# Fitting a minibinder to Oxidation resistance protein 1

An arginine sits between glycines in a loop of Oxidation resistance protein 1 from Neocallimastigaceae, a long, charged side chain among neighbours that have none. This protein, possibly shown here as a single domain, is the target of a helical minibinder of 64 residues.

Target sequence: MGSVFDESKYSIHLLGREQGAHPILTVEMAHMILPHVSPSVYKEYRNWRILYNLEYHGTNSQTMYDCVYEKSPLVVAIMDEEGYIFGAYTTDYFRNDNHYYGNGQTFLWKYVNDDSSFRFFPSTGNNQYFIISEKNYLAFGGGRGFGLYISDDFTNGFSDKCETFNNEKLSCNNQFKCVNIEIWCLEL

Starting binder: MRDLLKEFLRKNGLAAFYKLFQAMREAMEENGADDEDLEELPELFDEVVEEEEERLLREEERRR

This is the structural model for those sequences.
Amino acid sequence: MGSVFDESKYSIHLLGREQGAHPILTVEMAHMILPHVSPSVYKEYRNWRILYNLEYHGTNSQTMYDCVYEKSPLVVAIMDEEGYIFGAYTTDYFRNDNHYYGNGQTFLWKYVNDDSSFRFFPSTGNNQYFIISEKNYLAFGGGRGFGLYISDDFTNGFSDKCETFNNEKLSCNNQFKCVNIEIWCLEL
Amino acid sequence: MRDLLKEFLRKNGLAAFYKLFQAMREAMEENGADDEDLEELPELFDEVVEEEEERLLREEERRR
């Protein structure tokens, strides 16, 4: 008996990307990410809509929060100055608050150019420090530091191992500069 | 030292707090701190973060 699920029949559509931006996510990458979102959504979430693109919308973080206002679930994709690609997934919409939010469906990911593959860092269950965005910065993870952090001007970032995801640093160095950021909403 | 770290976190927020942690860790490494000291710093910082998160959740519950 062959596979019950054949991913070739359920193409993902990446909708709304502006011309001229440096693309980060491809349809192939989206197909590699979607199975980690949830097994129950393989036939759903076939339309991904870009809500924010750093090159197009600019580095004002309030613009980003306005673009993604009350939208979920989200995939965040980052390309740094060295060409490394990494990001996060959340079922929550982003919001400014003075404490952590989110849940254990949150994960970090990185793309490995050498073999066109991903590494995924799901919640360890060791703490509940999934997402925090007190002022206009956005960060994921906690315990010994942030797993992924993007500054309030959305051009500077930091990544290190953290207890929430037991991740490795997502870029080649702990500190990185962003060339582009894409935030995608997965639509039913 | 713990009280000073709690005051720093409450005043400056978590992003600044973790920047302080990184700076202190780098300074300790550059000055040859032993393995025990290098493990105690992240434990102290994590405890301070945990206490602040518990405080904030209790405040939110009281307002309900």

Every structure and binding change here comes from computation, not from measurement. Each mutant is built on and compared with the template, meaning the best design so far. Residues named with numbers up to 64 are the binder's, and all higher numbers are the target's.

## 1. Glu39Gln + Asp46Glu + Glu50Ile + Glu60Ser

On the binder's third helix, Glu39 forms a salt bridge with target Arg144, Asp46 hydrogen-bonds to that arginine's backbone, Glu50 grazes Tyr129, and Glu60 bonds to His99. What happens when all four acids change?

Prediction: Binding is greatly reduced, and no reliable bound arrangement emerges. Disturbing both partners of Arg144 may contribute, but the replacements cannot be judged separately.

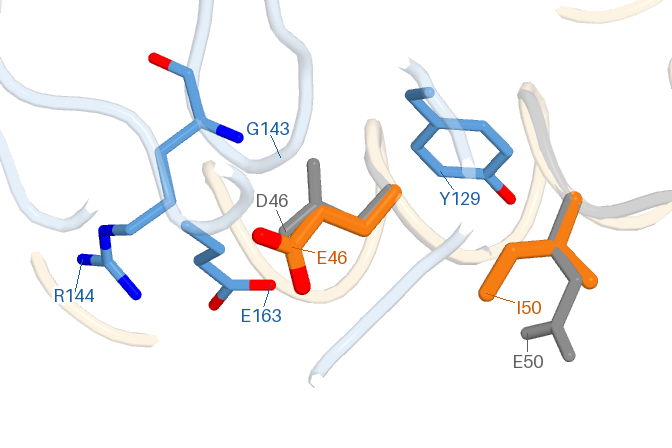
Asp46Glu and Glu50Ile are overlaid on the template's pose near target Tyr129 and Arg144, with old side chains gray, new ones orange and target residues blue. In every panel, a dashed line is a polar contact in that particular model; the text goes by what most predictions agree on, which may be fewer bonds.

## 2. Leu14Ile + Tyr18Ser + Glu50Pro

On the second helix, Leu14 rests against target Tyr100, Ile132 and Phe146, while Tyr18 lies against Gly145 and Phe146 and hydrogen-bonds to the Gly143 backbone. How do isoleucine and serine serve there, with proline replacing Glu50?

Prediction: The effect is strongly negative, leaving the binder's placement uncertain. Serine probably cannot fill the ring's space, and proline may distort the third helix.

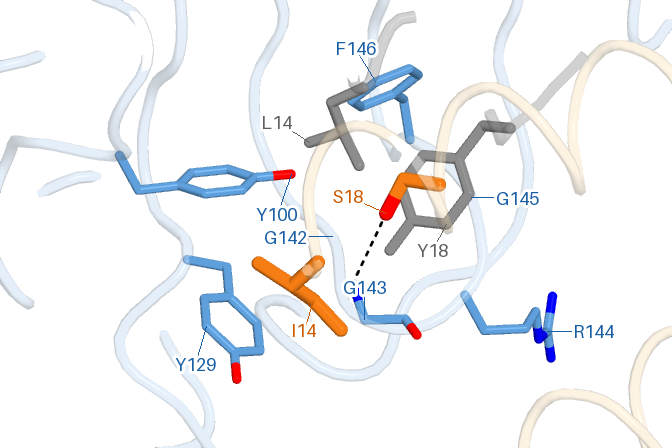
Tyr18Ser and Leu14Ile appear with target Tyr100, Gly143 and Phe146.

## 3. Glu39Lys + Glu50Asp + Leu56Met

Leu56 leans on target Asn98 and His99. Suppose it becomes methionine, Glu50 shortens beside Tyr129, and Glu39 reverses its charge opposite Arg144. What follows?

Prediction: Modelled affinity is much lower. Asp50 gains a hydrogen bond to Tyr129, but Lys39 leaves Arg144, plausibly through repulsion. Met56 keeps only Asn98, and Leu14 loses its backbone bond to target Glu134.

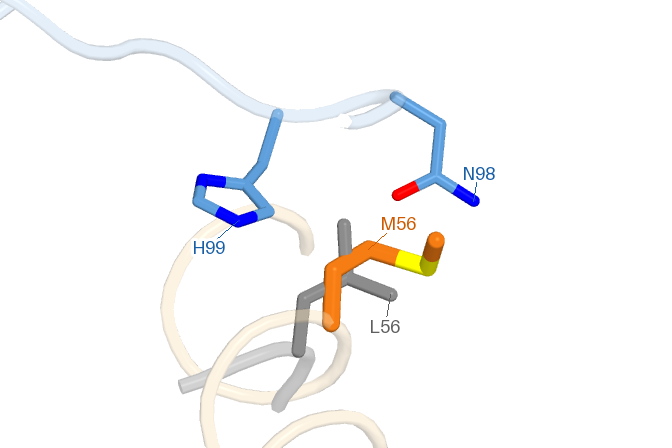
Leu56Met is shown beside target Asn98 and His99.

## 4. Phe21Glu + Glu39Asp + Glu50Leu + Leu56Tyr

Phe21 only brushes target Arg144, the partner of Glu39. What if both positions offer acids, while leucine replaces Glu50 near Tyr129 and tyrosine replaces Leu56 near His99?

Prediction: This mutant is far less likely to bind, by the model. It sits differently, with Tyr56 skimming His99 and Tyr100 and the other new residues making no lasting contact. Aspartate may be too short to maintain the salt bridge.

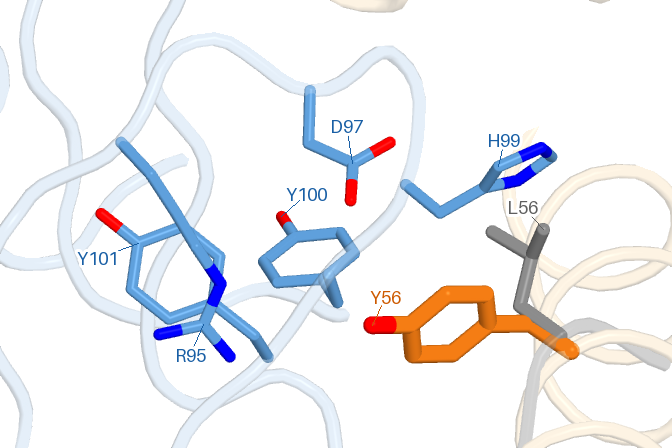
Leu56Tyr appears near target His99 and Tyr100, with the template overlaid on the mutant's pose.

## 5. Lys19Ala + Leu56Arg

Lys19 hardly reaches target Tyr149, and Leu56 sets a hydrocarbon against polar Asn98 and His99. What comes of trimming the first and charging the second?

Prediction: Binding is improved in the model, and this mutant becomes the template. Arg56 hydrogen-bonds to the Asn98 backbone and forms a salt bridge with Glu134, although Glu60 loses its bond to His99. Ala19 makes no steady contact, so the long, positive arginine seems the likelier cause, though neither replacement is tested alone.

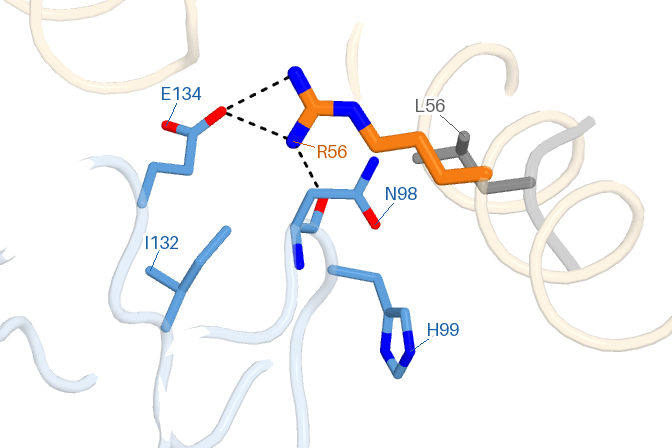
Leu56Arg is drawn among target Asn98, His99 and Glu134.

## 6. Glu39Gln + Asp46Asn + Glu53His

Glu53 lies along target His99 and Tyr100, bonding to the latter's backbone. How does histidine fare there when Glu39 and Asp46, both partners of Arg144, become amides?

Prediction: The combination is expected to be very harmful, and it yields no dependable complex. Removing negative charge around Arg144 could matter, as could fitting a ring against the Tyr100 backbone.

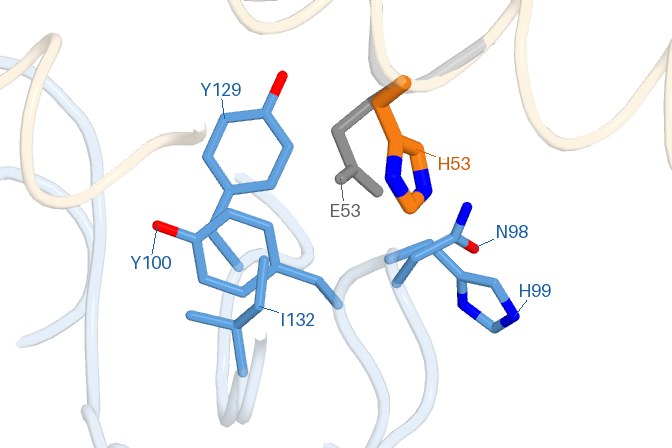
Glu53His is overlaid on the template's pose beside target His99 and Tyr100.

## 7. Gly13Asp + Glu39Ala + Val49Ile + Glu60Leu

Gly13, in a binder loop, grazes target Glu134, and Val49 grazes Tyr129. What if both grow, while Glu39 at Arg144 and Glu60 at His99 become nonpolar?

Prediction: Computed affinity is far lower. Asp13 gains a salt bridge to target Lys135, but Ala39 gives up Arg144, while positions 49 and 60 keep their contacts. The new ion pair may not repay the loss of the old one or of glycine's freedom to turn.

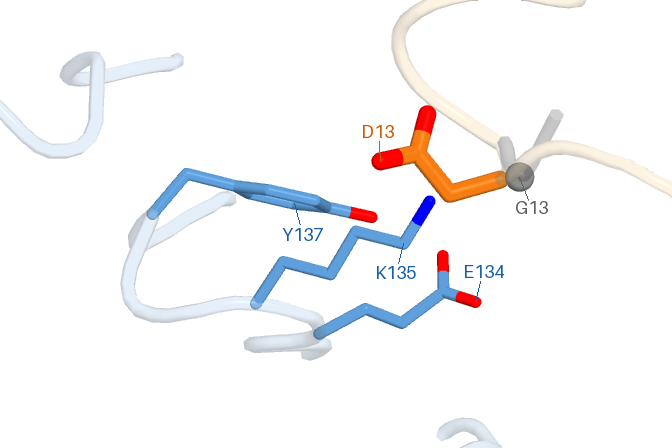
Gly13Asp is shown with target Glu134, Lys135 and Tyr137.

## 8. Tyr18Glu + Glu39Asp

Tyr18 covers target Gly145 and Phe146, and Glu39 pairs with neighbouring Arg144. What does this loop make of an acid at 18 and a shorter one at 39?

Prediction: The effect is heavily negative. Glu18 hydrogen-bonds to Tyr100 and the backbone from Gly143 to Gly145, but the binder shifts, Leu14 leaves Phe146, and Asp39 scarcely reaches Arg144. Stripping water from a charged group may cost more than those bonds return.

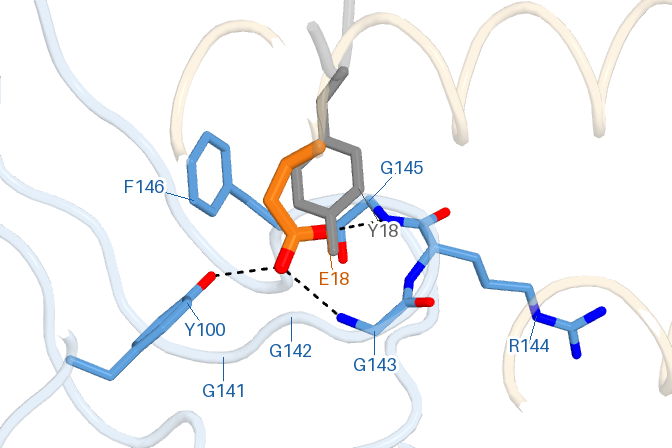
Tyr18Glu appears with target Tyr100 and the loop from Gly141 to Phe146.

## 9. Gly13Ala + Phe21Tyr + Asp46Glu + Glu50Tyr

In the template, Phe21 rests on target Arg144 and Asp46 bonds to its backbone, while Gly13 and Glu50 lightly touch Glu134 and Tyr129, respectively. What does enlarging all four do?

Prediction: Binding is sharply reduced, with no trustworthy placement to explain why. Positions 13 and 46 have each changed in earlier losing mutants, which suggests that they prefer their original residues.

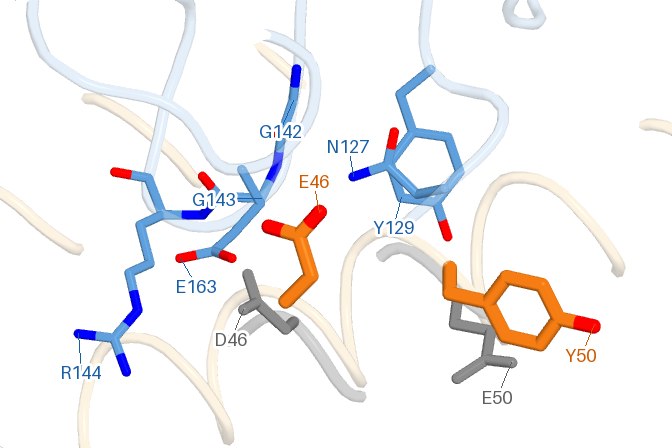
Asp46Glu and Glu50Tyr are overlaid on the template's pose near target Tyr129 and Arg144.

## 10. Tyr18Met + Arg56Gln

Tyr18 bonds to the backbone of target Gly143, and Arg56 links Asn98 with Glu134. How do methionine and glutamine compare?

Prediction: The model finds binding much less likely and cannot settle on a complex. Methionine lacks the ring and hydroxyl, and glutamine lacks the charge, so two separate footholds probably weaken together.

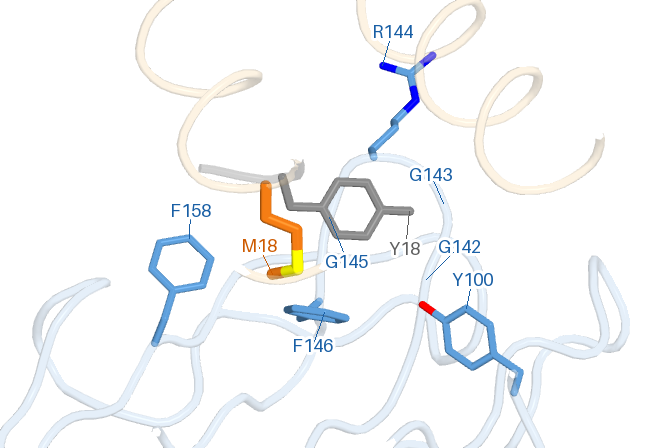
Tyr18Met is overlaid on the template's pose by target Gly143 and Phe146.

## 11. Glu53Asn + Glu60Asp

Glu53 bonds to the backbone of target Tyr100, and both it and Glu60 touch His99. Does shortening them matter?

Prediction: Binding is essentially unchanged in the model, and the template stays. Asn53 preserves the backbone bond, and Asp60 hydrogen-bonds to His99. Position 53 apparently needs a suitable polar group more than a charge.

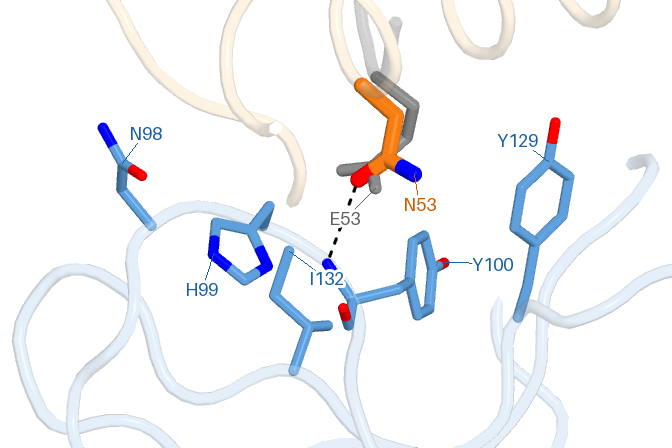
Glu53Asn is drawn with target His99, Tyr100 and Tyr129.

## 12. Leu14Glu + Phe21Arg + Glu60Gln

Leu14 occupies the nonpolar patch of target Tyr100, Ile132 and Phe146, and Phe21 lies against Arg144. What if both become charged while Glu60, beside His99, turns neutral?

Prediction: These replacements are expected to do great harm. The binder adopts another position, with Glu14 bonding to Tyr149, Arg21 pairing with Glu134, and Gln60 free of the target. Presumably the oily patch disfavors an acid and Arg144 repels another arginine.

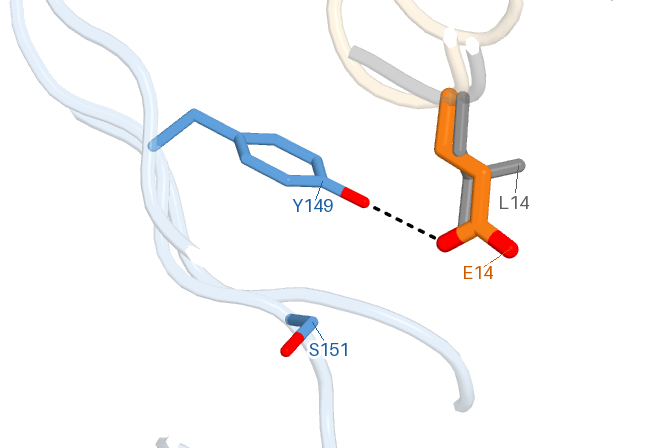
Leu14Glu appears near target Tyr149 and Ser151, with the template overlaid on the mutant's pose.

## 13. Gly13Lys + Pro42Gln + Val49Met + Leu57Asn

Pro42 sits against target Arg144 and Leu57 against His99, while Gly13 and Val49 just reach Glu134 and Tyr129. What results from amides at the first pair and long side chains at the second?

Prediction: Affinity is computed to be much lower. Lys13 meets Glu134 and Lys135, Gln42 bonds to Arg144, and Met49 settles on Tyr129, but Asn57 loosens from His99 and Asp46 loses its backbone bond. The contacts give no clear explanation, though losing Gly13 is again a suspect.

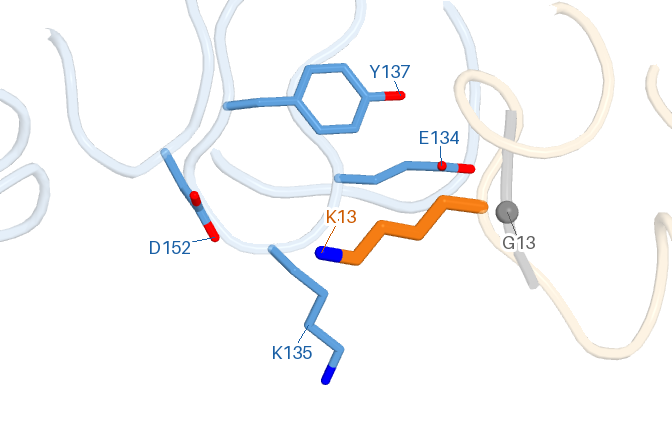
Gly13Lys is shown beside target Glu134 and Lys135.

## 14. Ala15Pro + Phe21Tyr + Pro42Asn + Leu57Lys

Ala15, early in the second helix, touches target Tyr137 and Tyr149. How does proline fare there, alongside more polar replacements for Phe21 and Pro42 at Arg144 and Leu57 at His99?

Prediction: The computed effect is positive, and all four pass into the template. Pro15 adds Phe146 to its aromatic partners, the other three keep their neighbours, and Tyr18 gains a hydrogen bond to Tyr100. Asp46 gives up its backbone bond and takes over the Arg144 salt bridge from Glu39. Proline is often tolerated at a helix's start and may fill this aromatic patch better, but its share is not isolated.

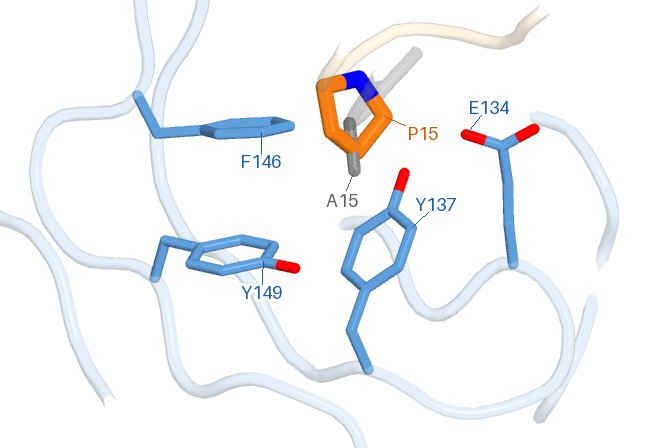
Ala15Pro is drawn among target Tyr137, Phe146 and Tyr149.

## 15. Leu14Ile + Pro15Glu + Asp46Gln + Arg56Tyr

Leu14 and Pro15 face the target's aromatic rings, while Asp46 pairs with Arg144 and Arg56 with Glu134. What happens when all four are exchanged?

Prediction: Modelled binding is severely reduced. The binder shifts, Ile14 loses Tyr100, and both salt bridges vanish. A hydrogen bond from Glu15 to Tyr149 and contact between Tyr56 and His99 seem too little to compensate.

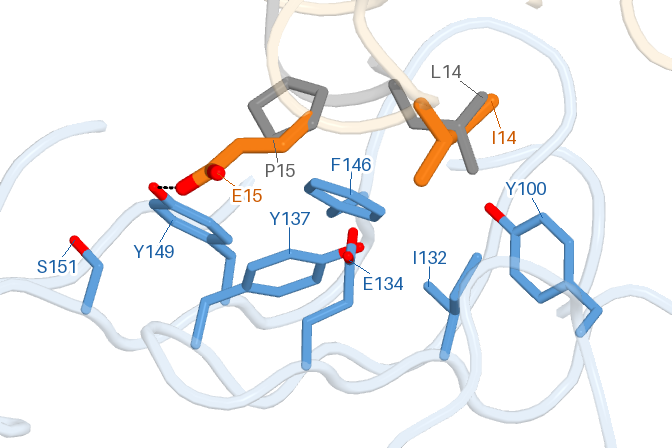
Leu14Ile and Pro15Glu appear with target Tyr100, Phe146 and Tyr149.

## 16. Leu9Val + Phe45Val + Glu53Asn

Neither Leu9 nor Phe45 steadily touches the target, whereas Glu53 contacts His99 and Tyr100. What if the first two shrink to valine and the third becomes asparagine?

Prediction: The set is expected to be helpful and is carried forward. Asn53 keeps the Tyr100 backbone bond and touches Tyr129, Val45 grazes Gly143 and Arg144, and Val9 stays off the interface. Val49 reaches Gly143 and Glu50 bonds to Tyr129, though Leu14 leaves Phe146. Since Glu53Asn was part of a neutral mutant earlier, the valines may contribute by letting the helices repack.

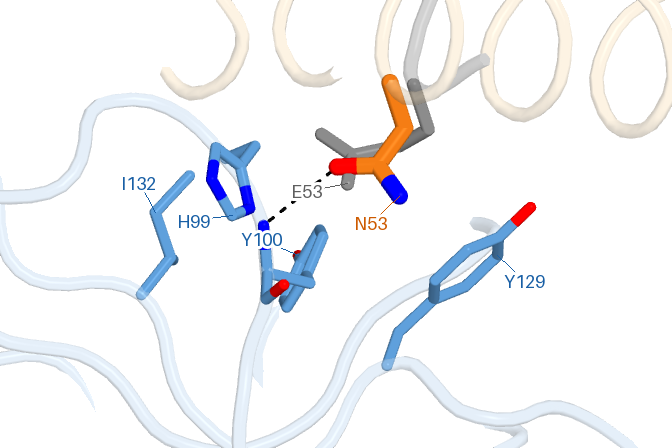
Glu53Asn is shown beside target Tyr100 and Tyr129.

## The resulting design and what the target wants

Mutant 16 is the best overall, with a confidently modelled interface and predicted binding far better than the start's. It carries Leu9Val + Ala15Pro + Lys19Ala + Phe21Tyr + Pro42Asn + Phe45Val + Glu53Asn + Leu56Arg + Leu57Lys.

Final binder: MRDLLKEFVRKNGLPAFYALYQAMREAMEENGADDEDLEELNELVDEVVEEENERRKREEERRR

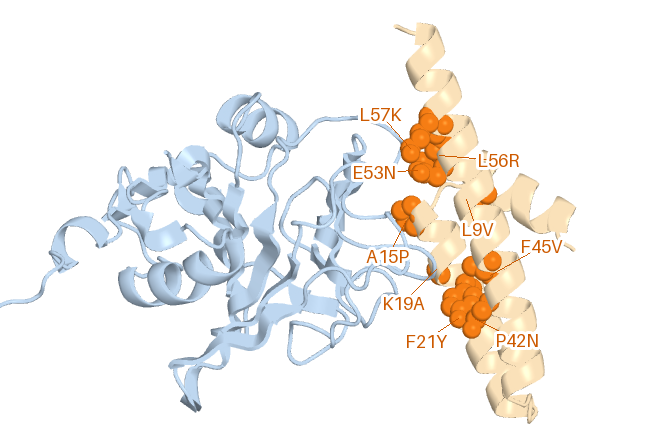
The final complex shows the target in pale blue and the binder in pale orange, with side chains that differ from the start as orange spheres.

Because replacements always come in groups, preferences at single positions are inferences. On the binder's second helix, the predictions favor nonpolar and aromatic shapes: Leu14 against target Tyr100, Pro15 among Tyr137, Phe146 and Tyr149, and Tyr18 along the glycine-rich loop, where it both packs and hydrogen-bonds. Around target Arg144, they favor an aromatic ring at binder position 21 and a short acid at 46, with proline or asparagine accepted at 42.

Farther along the third helix, they favor polar partners: Glu50 for target Tyr129, asparagine or glutamate at 53 for the Tyr100 backbone, and Arg56 for Asn98 and Glu134. They argue against replacing Gly13, putting acids at 14, 15 or 18, or removing the ring of Tyr18. Glu39 also deserves caution, since every mutant that replaces it is predicted to be much worse, even though the final design does without its salt bridge. Above all, they disfavor gaining a new polar contact at the expense of the aromatic packing.